# Mutating a minibinder against a NIPSNAP family protein

The starting design is an 82-residue minibinder that rests two helices and its C-terminal tail against a NIPSNAP family protein from Microbacterium. All structures and binding changes described here are computed, not measured.

Target sequence: MITCVVTYTIDPARIEAFEAFARAWMDLVDRHGGIHHGYFLPSEGASDEALALFTFPSLADYEVYRTRFGVDPEFIAADRIRDESGCVLRYERTFMRPLLPSDL

Starting binder sequence: QFLSNSSSSSSSSSSSSADREERREMKELLRFLMRYVLTMIEFYEAIRRSGGGSDEIDAILRRLRRDFRYLQSQYADLFPPP

On binder helix 2, Lys27 forms salt bridges with target Asp79 and Asp83, while Arg31 and Met34 lie against target Gly70. On helix 3, Phe68 meets target Val71, Tyr75 covers target Phe69 and Gly70, and Asp77 pairs with target Arg66. The tail, Phe79 through Pro82, reaches among the target's aromatic residues, including Tyr8, Phe21, Trp25 and Tyr91.

Each mutant is built from and compared with the baseline, the best design so far. Residues belong to the binder unless labelled as the target's.

## Arg20 to Phe and Phe68 to Val

Here is the prediction for Arg20 to Phe with Phe68 to Val: binding is down. In the baseline, Arg20 on helix 2 rests against target Gly86, and Phe68 against target Val71. The mutant cannot be placed reliably on the target, so there are no new contacts to interpret and neither mutation can be singled out. Both are dropped.

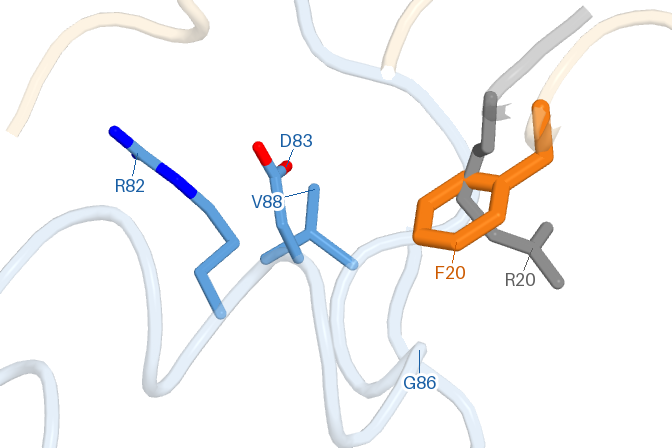
Arg20 to Phe near target Arg82, Asp83, Gly86 and Val88, with the old side chain in gray, the new one in orange and target residues in blue. Only one of the repeated predictions is pictured each time, with dashes for its possible hydrogen bonds; a bond that most other predictions lack is treated as absent in the text.

## Ser13 to Glu

Against the target, Ser13 to Glu makes for an essentially unchanged binder in the prediction. Ser13, in the serine-rich loop, only grazes target Arg90. Glutamate lies against target Tyr91 and hydrogen bonds with it, including backbone to backbone. The cost of ordering a flexible loop may offset these contacts. Ser13 stays.

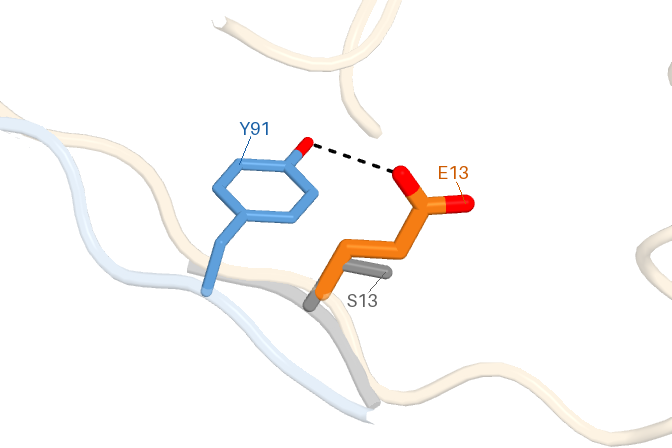
Ser13 to Glu beside target Tyr91.

## Ser10 to Tyr, Arg24 to Lys and Arg31 to Tyr

Binding is computed for Ser10 to Tyr, Arg24 to Lys and Arg31 to Tyr, which together hurt it. Beforehand, Ser10 and Arg24 have marginal contact with target Arg93 and Asp83, respectively, while Arg31 lies on target Gly70 and Ile76. Tyr31 would remove a positive charge near target Arg80, but the mutant's placement is too uncertain to explain the result. The baseline stands.

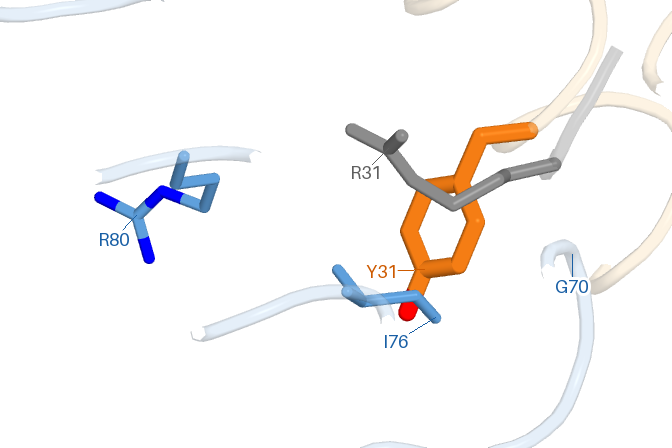
Arg31 to Tyr near target Gly70, Ile76 and Arg80.

## Met34 to Ile

Met34 to Ile, within helix 2, is predicted to favor binding to the target. Both side chains sit against target Gly70, so the contacts alone do not explain the gain. One possibility is that the less flexible isoleucine gives up less freedom when it covers the backbone that glycine leaves exposed. Ile34 enters the baseline.

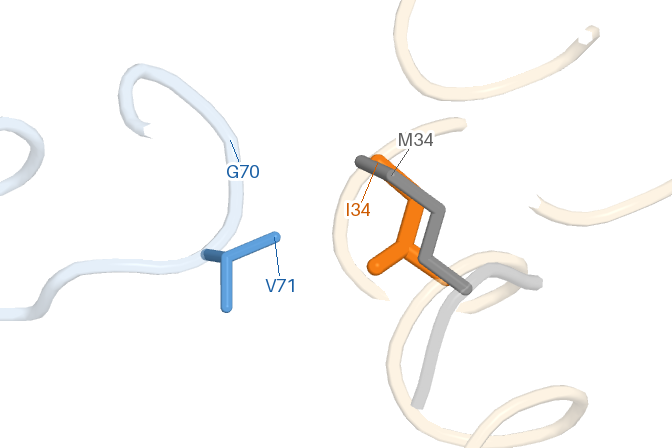
Met34 to Ile beside target Gly70 and Val71.

## Arg24 to Ile and Leu38 to Met

The call for Arg24 to Ile with Leu38 to Met is that predicted binding is up. Both lie on helix 2. Arg24 hydrogen bonds to the backbone of target Asp83, whereas isoleucine packs against that residue. Leu38 scarcely reaches target Val71, and the longer methionine settles against it. Better nonpolar packing is a plausible reason, though either mutation could be responsible. Both are kept.

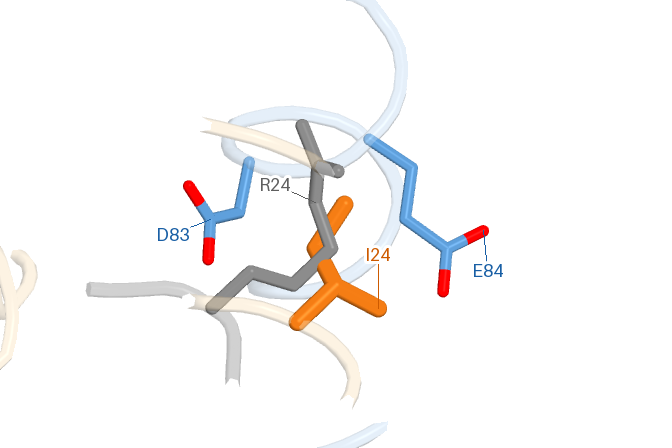
Arg24 to Ile beside target Asp83 and Glu84.

## Ser13 to Glu, Ile24 to Met and Tyr75 to Ile

Together, Ser13 to Glu, Ile24 to Met and Tyr75 to Ile make for a far worse predicted binder. Glu13 again pairs with the backbone of target Tyr91, and Met24 keeps the contact with target Asp83. Ile75 still touches target Gly70 but loses the tyrosine's contact with target Phe69.

The binder also shifts, separating Met38 from target Val71. Losing the aromatic ring may contribute, but this mutant does not isolate it. None of the mutations is kept.

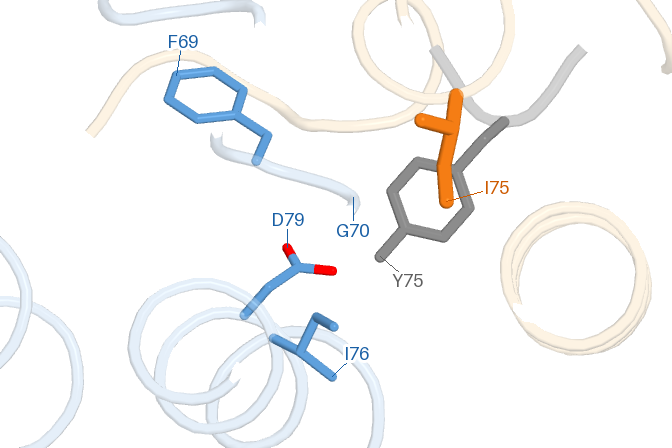
Tyr75 to Ile near target Phe69, Gly70, Ile76 and Asp79.

## Ser15 to Glu and Pro80 to Ala

Evaluated together, Ser15 to Glu and Pro80 to Ala hurt predicted binding. Loop residue Ser15 has no stable partner, while Glu15 hydrogen bonds backbone to backbone with target Leu89. In the tail, Pro80's backbone bond to target Tyr91 gives way to one from Ala80 to target Arg82, with the alanine resting on target Tyr91.

The binder moves, losing Glu28's salt bridge to target Arg80 and the packing of Pro81 and Pro82 on target Phe69 and Tyr91. These losses may outweigh the gains, and the baseline is retained.

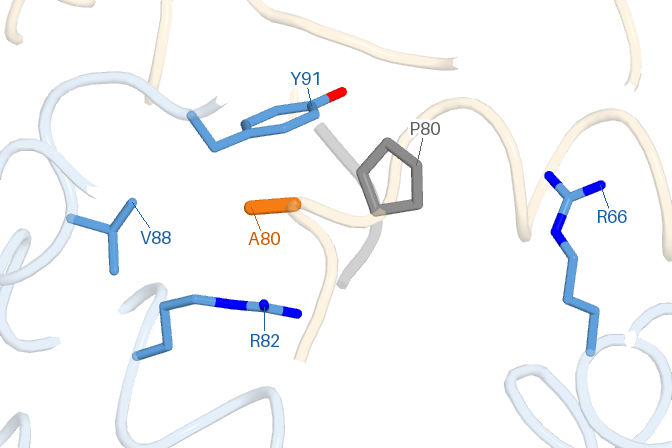
Pro80 to Ala near target Arg66, Arg82, Val88 and Tyr91.

## Ser15 to Glu and Phe79 to Thr

Ser15 to Glu in the loop and Phe79 to Thr in the tail are predicted to favor binding. Glu15 again pairs with the backbone of target Leu89. Phe79 only brushes target Tyr91 in the current baseline, whereas the smaller threonine sits against target Phe69.

As the binder shifts, Ser11 and Ser13 gain backbone bonds to target Arg93 and Tyr91, laying the loop along a target strand, although Glu28's salt bridge is again lost. Glu15 also appears in the preceding, weaker mutant, which suggests that the accompanying tail change matters. Both mutations are carried forward.

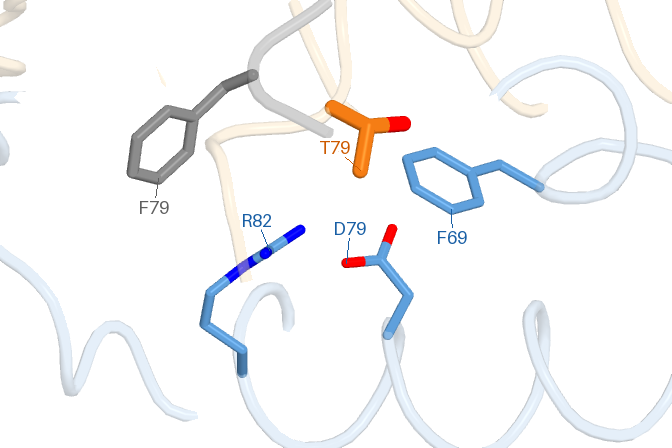
Phe79 to Thr near target Phe69, Asp79 and Arg82, with the old binder laid onto the new pose.

## Arg31 to Glu, Ile34 to Leu and Phe68 to Trp

Here is the prediction for Arg31 to Glu, Ile34 to Leu and Phe68 to Trp: binding is down. Glu31 turns a like-charge encounter with target Arg80 into a salt bridge, Leu34 adds contact with target Val71, and the larger Trp68 adds target Thr67.

Elsewhere, however, Ser11 through Ser13 lose their contacts with the target strand. That may contribute, although the contacts give no firm explanation. Attractive local chemistry need not improve the whole interface, and these mutations are dropped.

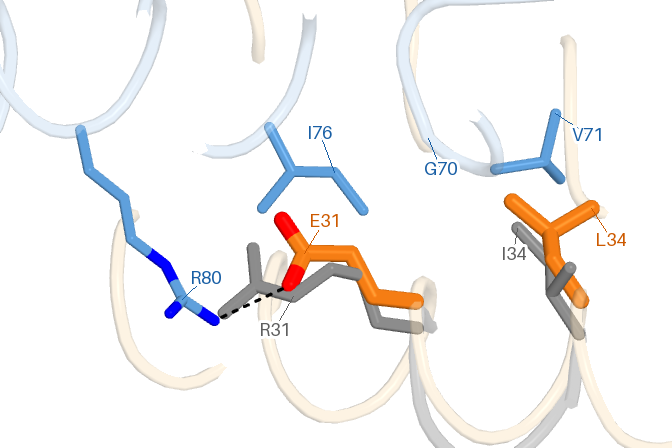
Arg31 to Glu and Ile34 to Leu near target Gly70, Val71, Ile76 and Arg80.

## Pro80 to Ala and Pro81 to Gly

Pro80 to Ala with Pro81 to Gly makes for a binder of about the same predicted strength. Ala80 keeps the packing on target Arg82 and Tyr91, adds target Phe21, and moves its backbone bonding from target Arg82 to target Tyr8 and Asp79. Gly81 gives up proline's packing on target Val6, Tyr91 and Arg93, and bonds to target Arg93 in place of target Tyr8.

Replacing proline frees a backbone NH and lets the chain bend differently. Here the binder shifts and the strand contacts of Ser11 through Ser13 are lost, so gains and losses may cancel. The baseline is unchanged.

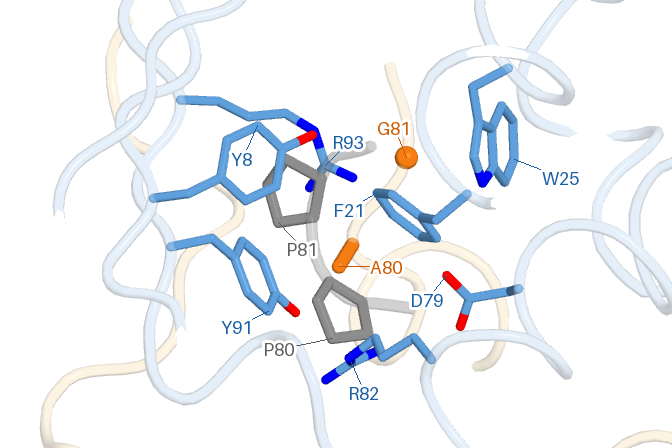
Pro80 to Ala and Pro81 to Gly among target Tyr8, Phe21, Asp79, Arg82, Tyr91 and Arg93.

## Gln72 to Ala, Pro80 to Ala and Pro81 to Gly

Binding is computed for Gln72 to Ala, Pro80 to Ala and Pro81 to Gly, which together help it. Ala80 and Gly81 make the contacts just described, and the same loop contacts are lost. On helix 3, Ala72 still touches target Thr67 but gives up glutamine's hydrogen bond to its backbone and the contact with target Val71.

In the shifted complex, Arg23, Lys27 and Phe68 gain packing on target Arg82, Asp83 and Thr67, respectively. Only Ala72 distinguishes this mutant from the previous one, so a small, helix-favoring residue may let the helices settle better alongside this tail. All three mutations join the baseline.

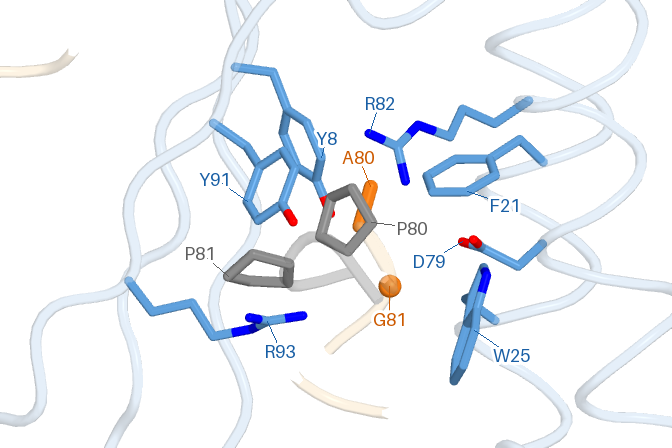
Pro80 to Ala and Pro81 to Gly near target Tyr8, Phe21, Trp25, Asp79, Tyr91 and Arg93.

## Ala80 to Phe

Ala80 to Phe, within the tail, has a roughly neutral influence on predicted binding. The ring lies against target Arg82, Val88 and Tyr91, but alanine's backbone bonds to target Tyr8 and Asp79 and its contact with target Phe21 disappear. The extra bulk seems to exchange one set of interactions for another of similar worth. Ala80 stays.

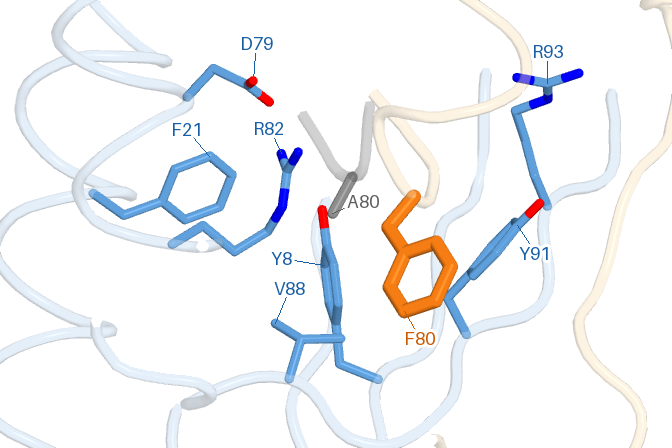
Ala80 to Phe among target Tyr8, Phe21, Asp79, Arg82, Val88 and Tyr91.

## Ser12 to Gly, Phe68 to Leu and Thr79 to Ser

The call for Ser12 to Gly, Phe68 to Leu and Thr79 to Ser is that predicted binding is down. Gly12 loses a backbone bond to target Arg90, and Leu68 no longer holds against target Thr67 and Val71. Ser79 keeps its backbone bonds and hydrogen bonds to target Asp79, but lacks threonine's methyl group and its contact with target Trp25. Each smaller residue gives something up, so the cost may be shared. None is kept.

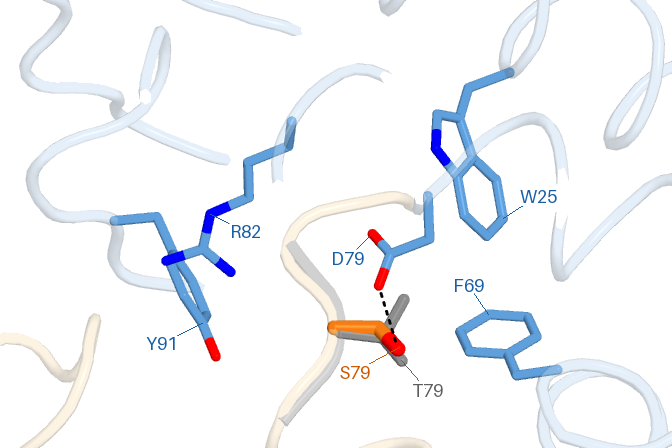
Thr79 to Ser near target Trp25, Phe69, Asp79, Arg82 and Tyr91.

## Ser14 to Ile and Ala72 to Trp

Against the target, Ser14 to Ile with Ala72 to Trp is expected to make a worse binder. Ile14 exchanges serine's hydrogen bond to target Arg90 for packing on target Thr9, Leu89 and Arg90. Trp72 extends beyond target Thr67 to target Glu63 and Arg66.

Meanwhile, Phe68 loses target Thr67, and Thr79 loses its backbone bond to target Tyr91. A bulky ring on this polar patch may displace its neighbors, though the lost serine bond could also matter. The baseline stands.

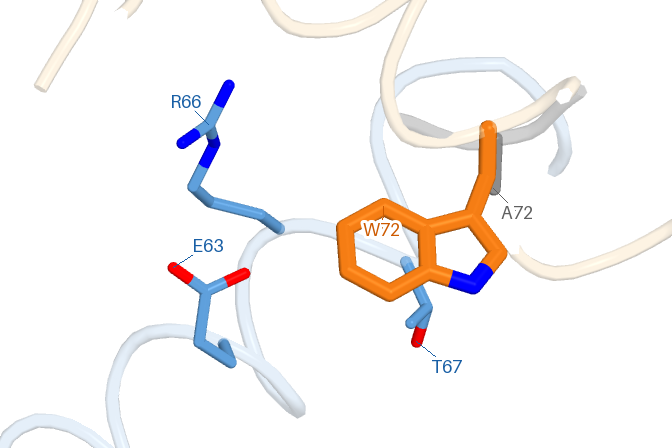
Ala72 to Trp beside target Glu63, Arg66 and Thr67.

## Tyr75 to Ile

Evaluated alone, Tyr75 to Ile hurts predicted binding. Both residues touch target Phe69 and Gly70, but Lys27 loses its packing on target Asp83 and Phe68 loses target Val71. New salt bridges from Glu15 and Arg31 evidently do not compensate. A flat ring may cover this patch and seat the helices better than a branched aliphatic group. Tyr75 stays.

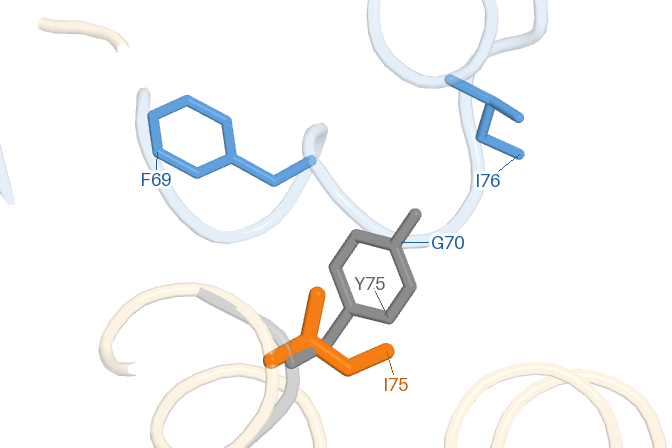
Tyr75 to Ile beside target Phe69, Gly70 and Ile76.

## Tyr75 to Leu and Leu78 to Lys

Tyr75 to Leu and Leu78 to Lys, within helix 3, are predicted to disfavor binding. Leu75 still meets target Phe69 and Gly70, yet Lys27 and Phe68 lose the same packing as with isoleucine. Lys78 loses leucine's backbone bond to target Arg82 and only skims that positively charged residue and target Tyr91. The result fits a preference for tyrosine at position 75, although the lysine may share the cost. Both are dropped.

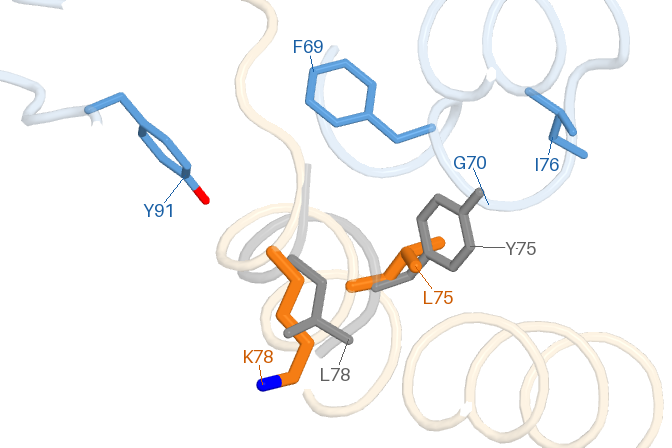
Tyr75 to Leu and Leu78 to Lys near target Phe69, Gly70, Ile76 and Tyr91.

## Ala80 to Pro and Gly81 to Pro

Here is the prediction for Ala80 to Pro with Gly81 to Pro: binding is down. Pro81 recovers its packing on target Val6, Tyr91 and Arg93, but position 80 loses target Phe21 and its backbone bonds to target Tyr8 and Asp79. Arg23 and Lys27 also lose packing on target Arg82 and Asp83.

The alanine and glycine pair, neutral alongside Gln72, is therefore favored alongside Ala72, suggesting that helix and tail adjust together. The prolines are not restored.

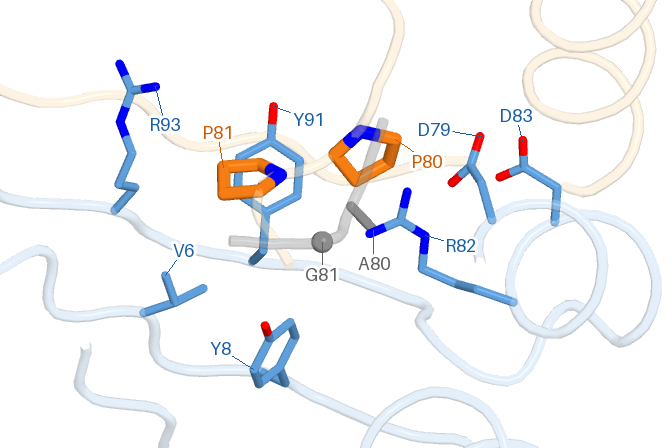
Ala80 to Pro and Gly81 to Pro among target Val6, Tyr8, Asp79, Arg82, Tyr91 and Arg93.

## The resulting design

The best design carries Ser15 to Glu, Arg24 to Ile, Met34 to Ile, Leu38 to Met, Gln72 to Ala, Phe79 to Thr, Pro80 to Ala and Pro81 to Gly. It is predicted to bind far better than the starting design, and its interface is modelled with confidence.

Final binder sequence: QFLSNSSSSSSSSSESSADREERIEMKELLRFLIRYVMTMIEFYEAIRRSGGGSDEIDAILRRLRRDFRYLASQYADLTAGP

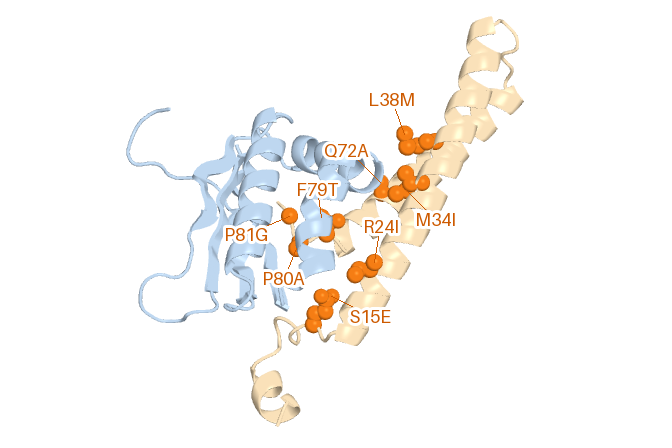
The whole final complex, with the target in pale blue, the binder in pale orange and side chains that differ from the start as orange spheres.

## What this target wants from a binder

The predictions favor nonpolar cover over target Thr67, Phe69, Gly70 and Val71, supplied by Met38, Phe68, Ala72 and Tyr75. The evidence for an aromatic ring is clearest at position 75. Every replacement of Phe68 accompanies weaker predicted binding, though always with other mutations. Isoleucine is favored over methionine at position 34, despite having no steady contact in the final complex.

Around target Asp79 and Asp83, the favored design combines salt bridges from Arg23 and Lys27 with packing from Ile24, while Asp77 complements target Arg66. Glu15 holds target Leu89 through its backbone, so a need for its charge is not established.

In the tail, the predictions favor compact Thr79 against target Trp25 and Phe69, followed by Ala80 and Gly81 when position 72 is alanine. This stretch offers backbone hydrogen bonds to target Tyr8, Asp79, Tyr91 and Arg93.

The predictions argue against aliphatic replacements for Tyr75, and against prolines at positions 80 and 81 alongside Ala72. They also give no support to adding bulk for its own sake: phenylalanine at position 80 brings no gain, and the mutants with tryptophan at 68 or 72 gain local contacts while losing others across the interface.